The target is a DUF4286 family protein from Actinomycetes, possibly a single domain of it: MTTVRKNAILVVSIEVDPVDAEELHRWYDEEHGPERLAMPGFVSLRRFRAHDNPNRFLALYELEYPEAATSPEYMSQVQSQWARDVMAKWKQWDRNVWIELTSNDR

The starting binder is a nanobody, numbered sequentially along its chain: QVQLQESGGGLVQAGGSLRLSCTVSGRINRDAPMGWFRQAAGKGREFVAAMALISGVTYHTDSVKGRFTISKDSAKNTMYLQMNSLKPEDTAVYYCAHDRGPFIQTRPEDYVNWGQGTQVTVSS

Co-folded model of the target and the binder:
Amino acid sequence: MTTVRKNAILVVSIEVDPVDAEELHRWYDEEHGPERLAMPGFVSLRRFRAHDNPNRFLALYELEYPEAATSPEYMSQVQSQWARDVMAKWKQWDRNVWIELTSNDR
Amino acid sequence: QVQLQESGGGLVQAGGSLRLSCTVSGRINRDAPMGWFRQAAGKGREFVAAMALISGVTYHTDSVKGRFTISKDSAKNTMYLQMNSLKPEDTAVYYCAHDRGPFIQTRPEDYVNWGQGTQVTVSS
């Protein structure tokens, strides 16, 4: 168990066609979100819809450390057929891990 | 339009080394991994190795682990496969490919862009 902690987030932005949005949400709610939150170092998931584009969505994961989302375990996890079908419908997507520089809430 | 081009194949004696190159032209989603596959005569394409381009995470199939190393040169839009301690069983056409999604995948159907392949022949 690593004890090194660096506040980090994983941000995933996804655009789909309108007809595919409900399946994306169901997949996140029923399968993908729970799977990721069960992995080491994943703390929470919040999902958002773009203000200016109703078909673009964001998943924001809090991570205990950035390696949670760049590890071989994470990157090579077997994807279900449903996950593969959902991701095949992504029109555009970006995935980035960010490390906290400052926290001004405290 | 995306095009992948392999080079560096050839004939080599067992125990020898080769370095394959995969040059990318056009625009690809660099957040998706790239990988190497190979196809021996009469067989399907099998996974060799892949790299998540941003994080640098690599994954190698067991039979090449410790002998092959995947790497990249982002300035040249080129991915490499360094193949050391080559065996006759490594003889195949080697293909580079670009993953459809953000995760390293080992099945050919999960890759969306493919090169034409480069022949590697390892003689005993």

All structures and binding effects here are computed predictions, not experimental measurements.

## Trial 1: Positions 31 and 107

Per the model, binding improves after Asp31Asn and Arg107Glu, so this variant replaces the starting design as the reference. In CDR1, Asp31 sits near the target's similarly charged Asp94, whereas Asn31 hydrogen-bonds to it. In CDR3, Arg107 lies against the target's Arg84, and Glu107 keeps that contact without the repulsion. Both edits remove a like-charge pairing, but their contributions cannot be separated here.

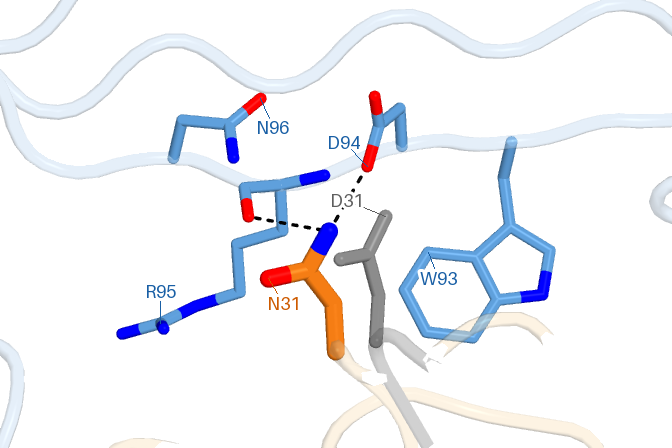
Asp31Asn beside target Trp93, Asp94 and Arg95, with the old side chain gray, the new one orange and target residues blue. Throughout, dashed lines are the polar contacts of just the one model drawn; the text counts only contacts that most of the models share.

## Trial 2: Positions 32, 52, 100 and 103

Against the target, the form with Ala32Leu, Ala52Val, Arg100Ile and Phe103His is predicted to perform far worse than the reference, which stays. It cannot be placed reliably. The alanines lie against target Trp93 and Met75, Arg100 meets Ala88, and Phe103 nestles among His32, Arg36, Tyr74, Gln79 and Met87. Crowding at the alanines or a more polar ring at 103 could be responsible.

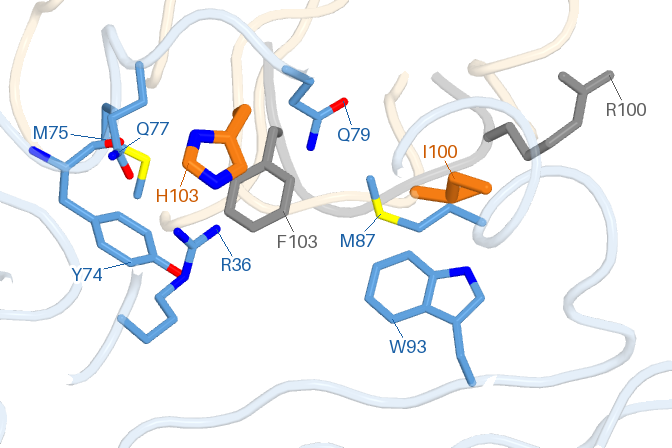
Phe103His and Arg100Ile near target Tyr74, Met87 and Trp93.

## Trial 3: Position 55

Ser55Asn is expected to leave the binder about as able to bind, and is not kept. This CDR2 serine rests against target Thr70, and the longer asparagine hydrogen-bonds to that residue's backbone. The binder's Phe103 meanwhile loses touch with target Arg36, and the exchange brings no evident gain.

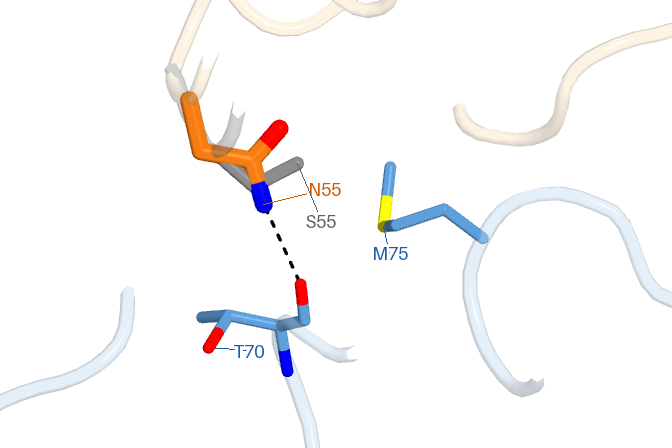
Ser55Asn beside target Thr70 and Met75.

## Trial 4: Positions 31 and 101

Next come Asn31Asp and Gly101Phe, which give a far looser predicted binder with no dependable placement. Both are dropped. Asn31 hydrogen-bonds to target Asp94 in the reference, while Gly101 in CDR3 only grazes Trp93. The starting design accommodates Asp31, so I suspect the phenylalanine, which may lack room or distort a loop shaped around glycine.

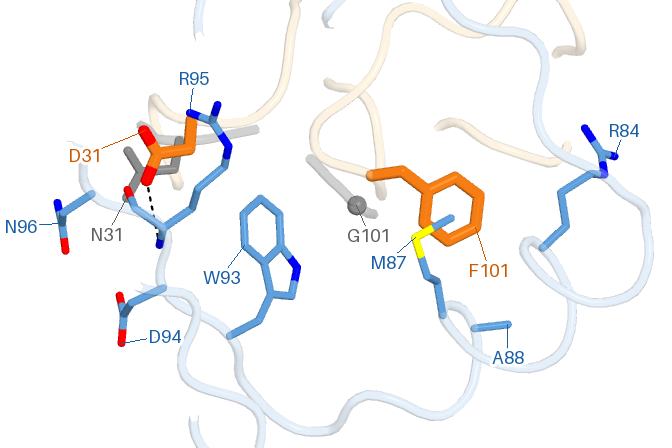
Asn31Asp and Gly101Phe near target Met87, Trp93 and Asp94.

## Trial 5: Positions 32 and 103

Once Ala32Val and Phe103Leu are in place, the modelled binder holds more loosely, so the reference stands. Val32 still meets target Trp93. Leu103 keeps Tyr74 and reaches Met75 and Gln77, but gives up His32, Arg36, Gln79 and Met87, suggesting it fills the hollow less well. The binder's Gln105 gains a hydrogen bond to the Gln77 backbone, while its Arg100 loses one to Trp93.

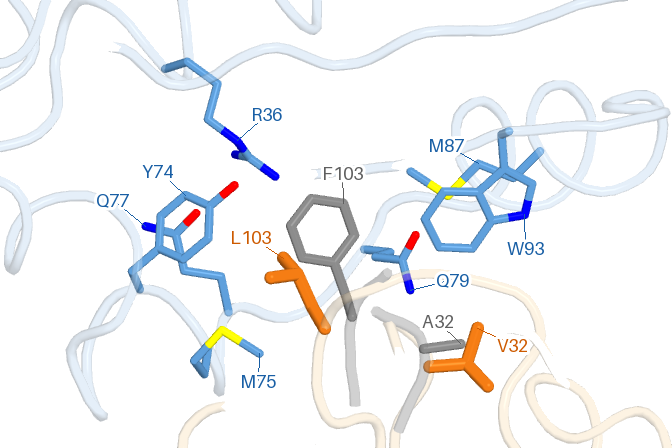
Phe103Leu and Ala32Val near target Tyr74, Met75 and Trp93.

## Trial 6: Positions 55 and 105

With Ser55Pro and Gln105Glu, predicted binding is about as strong as the reference's, and neither is retained. Proline contacts target Thr70 as serine does. In CDR3, Glu105 only skims Gln79 and Arg84, like the glutamine, and forms no salt bridge. The binder's Phe103 trades target Arg36 for Met75.

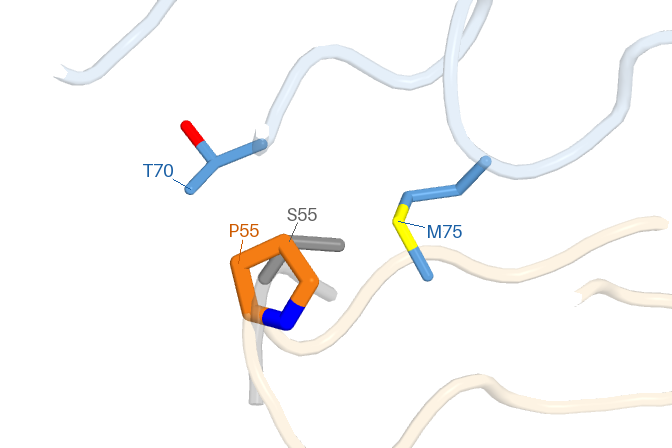
Ser55Pro beside target Thr70 and Met75.

## Trial 7: Positions 29 and 55

Computed binding falls sharply after Asn29Ser and Ser55Trp, leaving the pose uncertain and the reference unchanged. Asn29 in CDR1 leans on target Trp93 and hydrogen-bonds to its backbone, which a shorter serine may not reach. Alternatively, tryptophan may be too bulky beside Thr70, where smaller residues are tolerated.

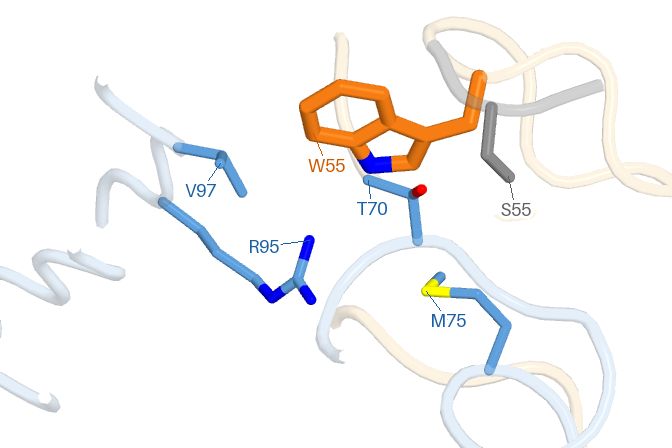
Ser55Trp near target Thr70, Met75 and Arg95.

## Trial 8: Positions 29 and 102

The Asn29Gly and Pro102Arg form performs far worse than the reference in the model, finds no convincing position, and is discarded. Glycine removes the side chain that engages target Trp93. Pro102 in CDR3 sits among the target's Met87, Trp90 and Trp93, a hydrophobic niche that probably suits a long, charged arginine poorly.

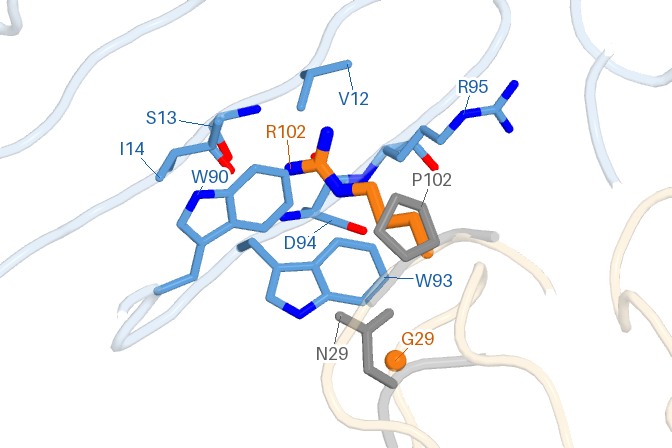
Pro102Arg and Asn29Gly, laid onto the earlier design's pose, near target Trp90 and Trp93.

## Trial 9: Positions 31 and 102

Asn31Ser with Pro102Val is expected to leave the binder far less able to bind, so the reference remains. The pose is again unresolved. Serine may lose Asn31's contacts with target Trp93 and Asp94. Valine stays hydrophobic, hinting that proline's ring shape or backbone restraint matters, though neither edit is isolated.

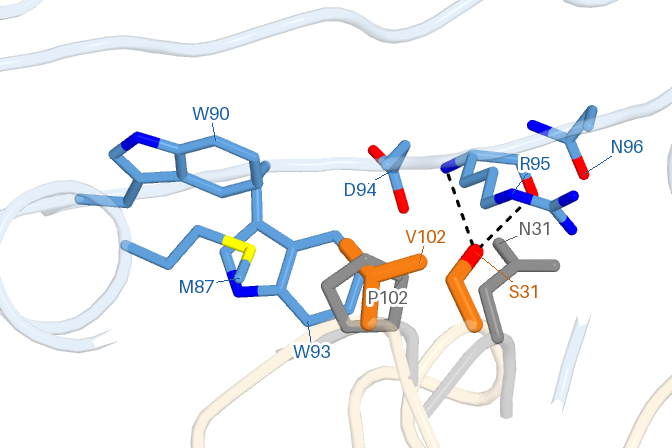
Pro102Val and Asn31Ser near target Met87, Trp90, Trp93 and Asp94.

## Trial 10: Position 105

Here the edit is Gln105Phe, and the result is a looser predicted binder that is set aside. Glutamine only brushes target Gln79 and Arg84, whereas the ring settles against both and against Met87. These fuller contacts do not explain the decline.

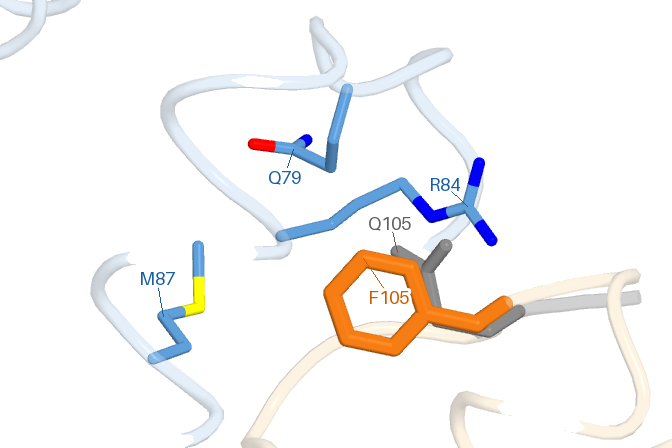
Gln105Phe beside target Gln79, Arg84 and Met87.

## Trial 11: Position 59

Once Tyr59Arg is made, the binder is predicted to bind more tightly and becomes the reference. The CDR2 tyrosine has no consistent contact with the target, and arginine just reaches Ser76. A long, flexible polar side chain may suit this helical edge, although so light a touch hardly accounts for the gain.

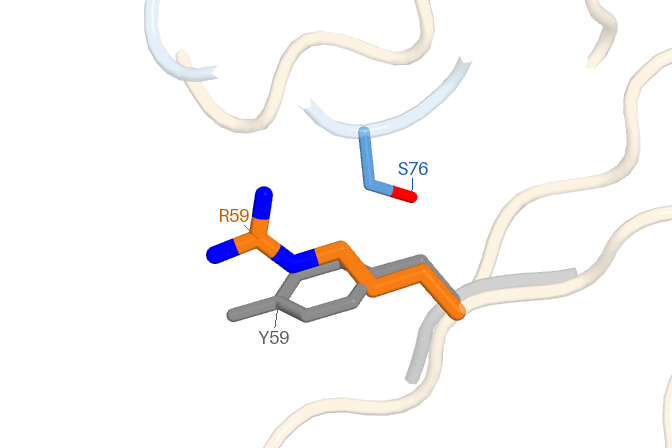
Tyr59Arg near target Ser76.

## Trial 12: Positions 31, 103, 105 and 110

With Asn31Leu, Phe103Trp, Gln105Leu and Asp110Tyr, modelled binding is far weaker and no trustworthy pose emerges. None is kept. Leucines cannot reproduce Asn31's hydrogen bonds to target Asp94 and Arg95, or offer Gln105's polarity beside Gln79. Tryptophan may overfill Phe103's hollow, and tyrosine cannot form Asp110's salt bridge from CDR3 to target Arg84. The cause could be any of these.

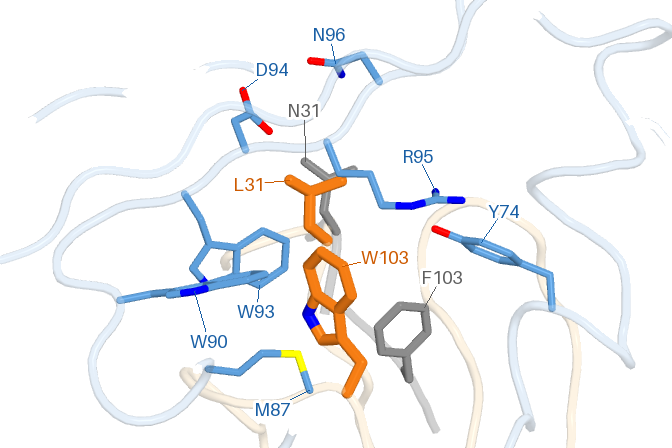
Phe103Trp and Asn31Leu, laid onto the earlier design's pose, near target Tyr74, Met87, Trp93 and Asp94.

## Trial 13: Positions 99, 100, 105 and 108

Per the model, binding rises after Asp99Ala, Arg100Lys, Gln105Phe and Pro108Glu, and all four CDR3 edits enter the reference. Lys100 preserves arginine's contact with target Ala88 and its backbone hydrogen bond to Trp93. Phe105 extends beyond Gln79 to Arg84 and Met87, while the binder's Pro102 exchanges Met87 for Arg95. Positions 99 and 108 make no lasting contact before or after. Since Gln105Phe alone was unfavorable, the gain presumably depends on the other edits or the changed background.

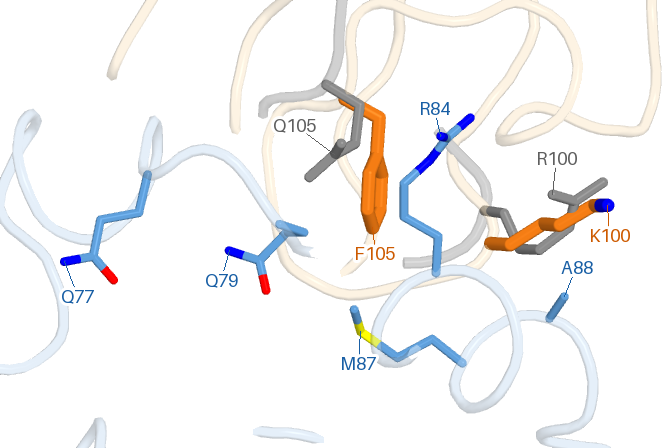
Arg100Lys and Gln105Phe near target Gln79, Arg84, Met87 and Ala88.

## Trial 14: Position 112

The Val112Ala form is predicted to perform on a par with the reference and is not carried forward. Neither side chain at this CDR3 position consistently reaches the target. The binder's Lys100 loses its backbone hydrogen bond to target Trp93, apparently at little cost.

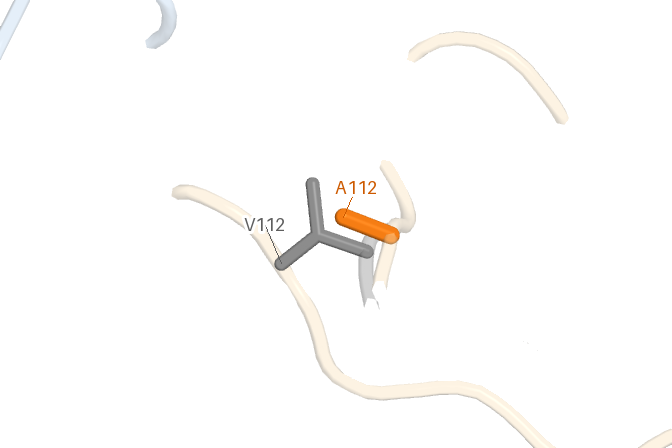
Val112Ala, with no target residue close enough to be drawn.

## Trial 15: Positions 103, 105, 107 and 110

Phe103Ile, Phe105Leu, Glu107Asp and Asp110Thr are expected to leave the binder far less able to bind, and the reference holds. The variant has no reliable pose. It loses the aromatic rings that meet target Gln79 and Met87, shortens the acid lying against Arg84, and removes the charge behind Asp110's salt bridge to that arginine. These losses may compound.

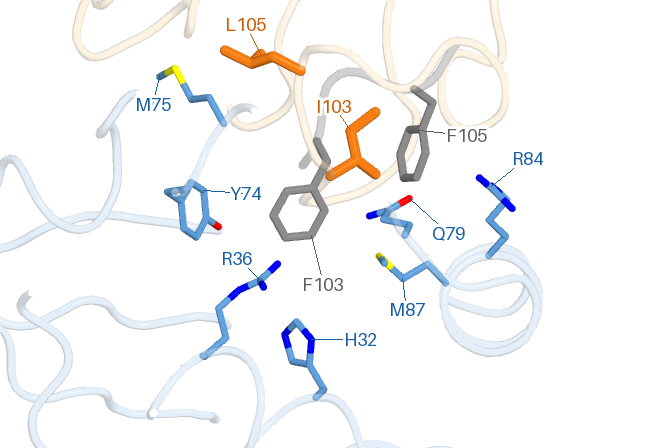
Phe103Ile and Phe105Leu near target Tyr74, Gln79, Arg84 and Met87.

## Trial 16: Positions 31 and 104

With Asn31Asp and Ile104Leu, the result is a tighter predicted binder and the new reference. Leu104 in CDR3 keeps isoleucine's backbone hydrogen bond to target Met75 and adds a hydrophobic contact with it. Asp31 retains its Trp93 contact and its bond to the Arg95 backbone, but again faces Asp94 with like charge.

Elsewhere, the binder's Arg59 settles against Ser76, while its Val57, Lys100 and Phe103 lose their respective links to Met75, Trp93 and Arg36. Leucine's fit is a plausible but unisolated cause. Asp31's return also suggests that Arg107Glu mattered more in the first trial.

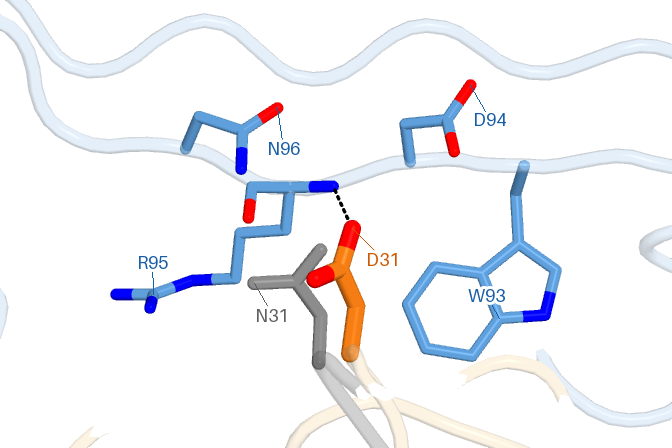
Asn31Asp beside target Trp93, Asp94 and Arg95.

## What the target wants

The best design comes from trial 16, and its predicted binding is far better than the start's, with a confidently modelled interface. It carries Tyr59Arg, Asp99Ala, Arg100Lys, Ile104Leu, Gln105Phe, Arg107Glu and Pro108Glu.

Its sequence is: QVQLQESGGGLVQAGGSLRLSCTVSGRINRDAPMGWFRQAAGKGREFVAAMALISGVTRHTDSVKGRFTISKDSAKNTMYLQMNSLKPEDTAVYYCAHAKGPFLFTEEEDYVNWGQGTQVTVSS

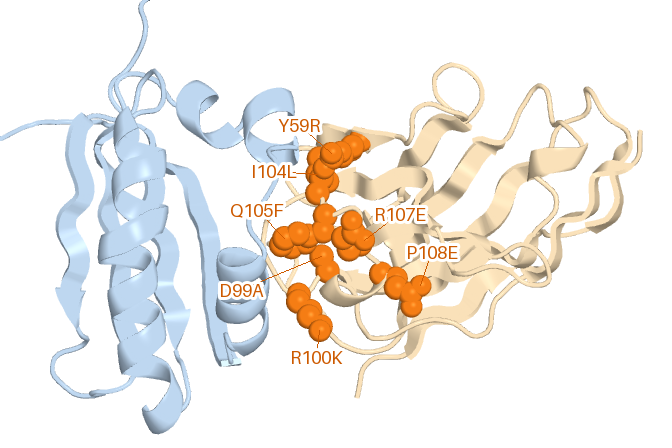
The final complex, with the target pale blue, the binder pale orange and side chains that differ from the start as orange spheres.

The predictions favor a hydrophobic CDR3 core: Pro102 against the target's Met87, Trp90 and Trp93, Phe103 among Tyr74, Met75, Gln79 and Met87, and Leu104 on Met75. Phe105 is favored only in context. Around target Arg84 they favor acids, with binder Glu109 and Asp110 forming salt bridges and Glu107 alongside.

Along the target's Trp93 strand, the favored binder residues are Asn29, a hydrogen-bonding Asp or Asn at 31, and a small Ala32. In CDR2, Arg59 is preferred, finally hydrogen-bonding to the target's Ser76 backbone, while position 55 accepts Ser, Asn or Pro.

The predictions discourage replacing binder Asn29, Pro102, Phe103 or Asp110, enlarging 32, putting bulky rings at 55 or 101, and setting a positive charge beside target Arg84. Those warnings all come from combined edits, so each is tentative for any single position.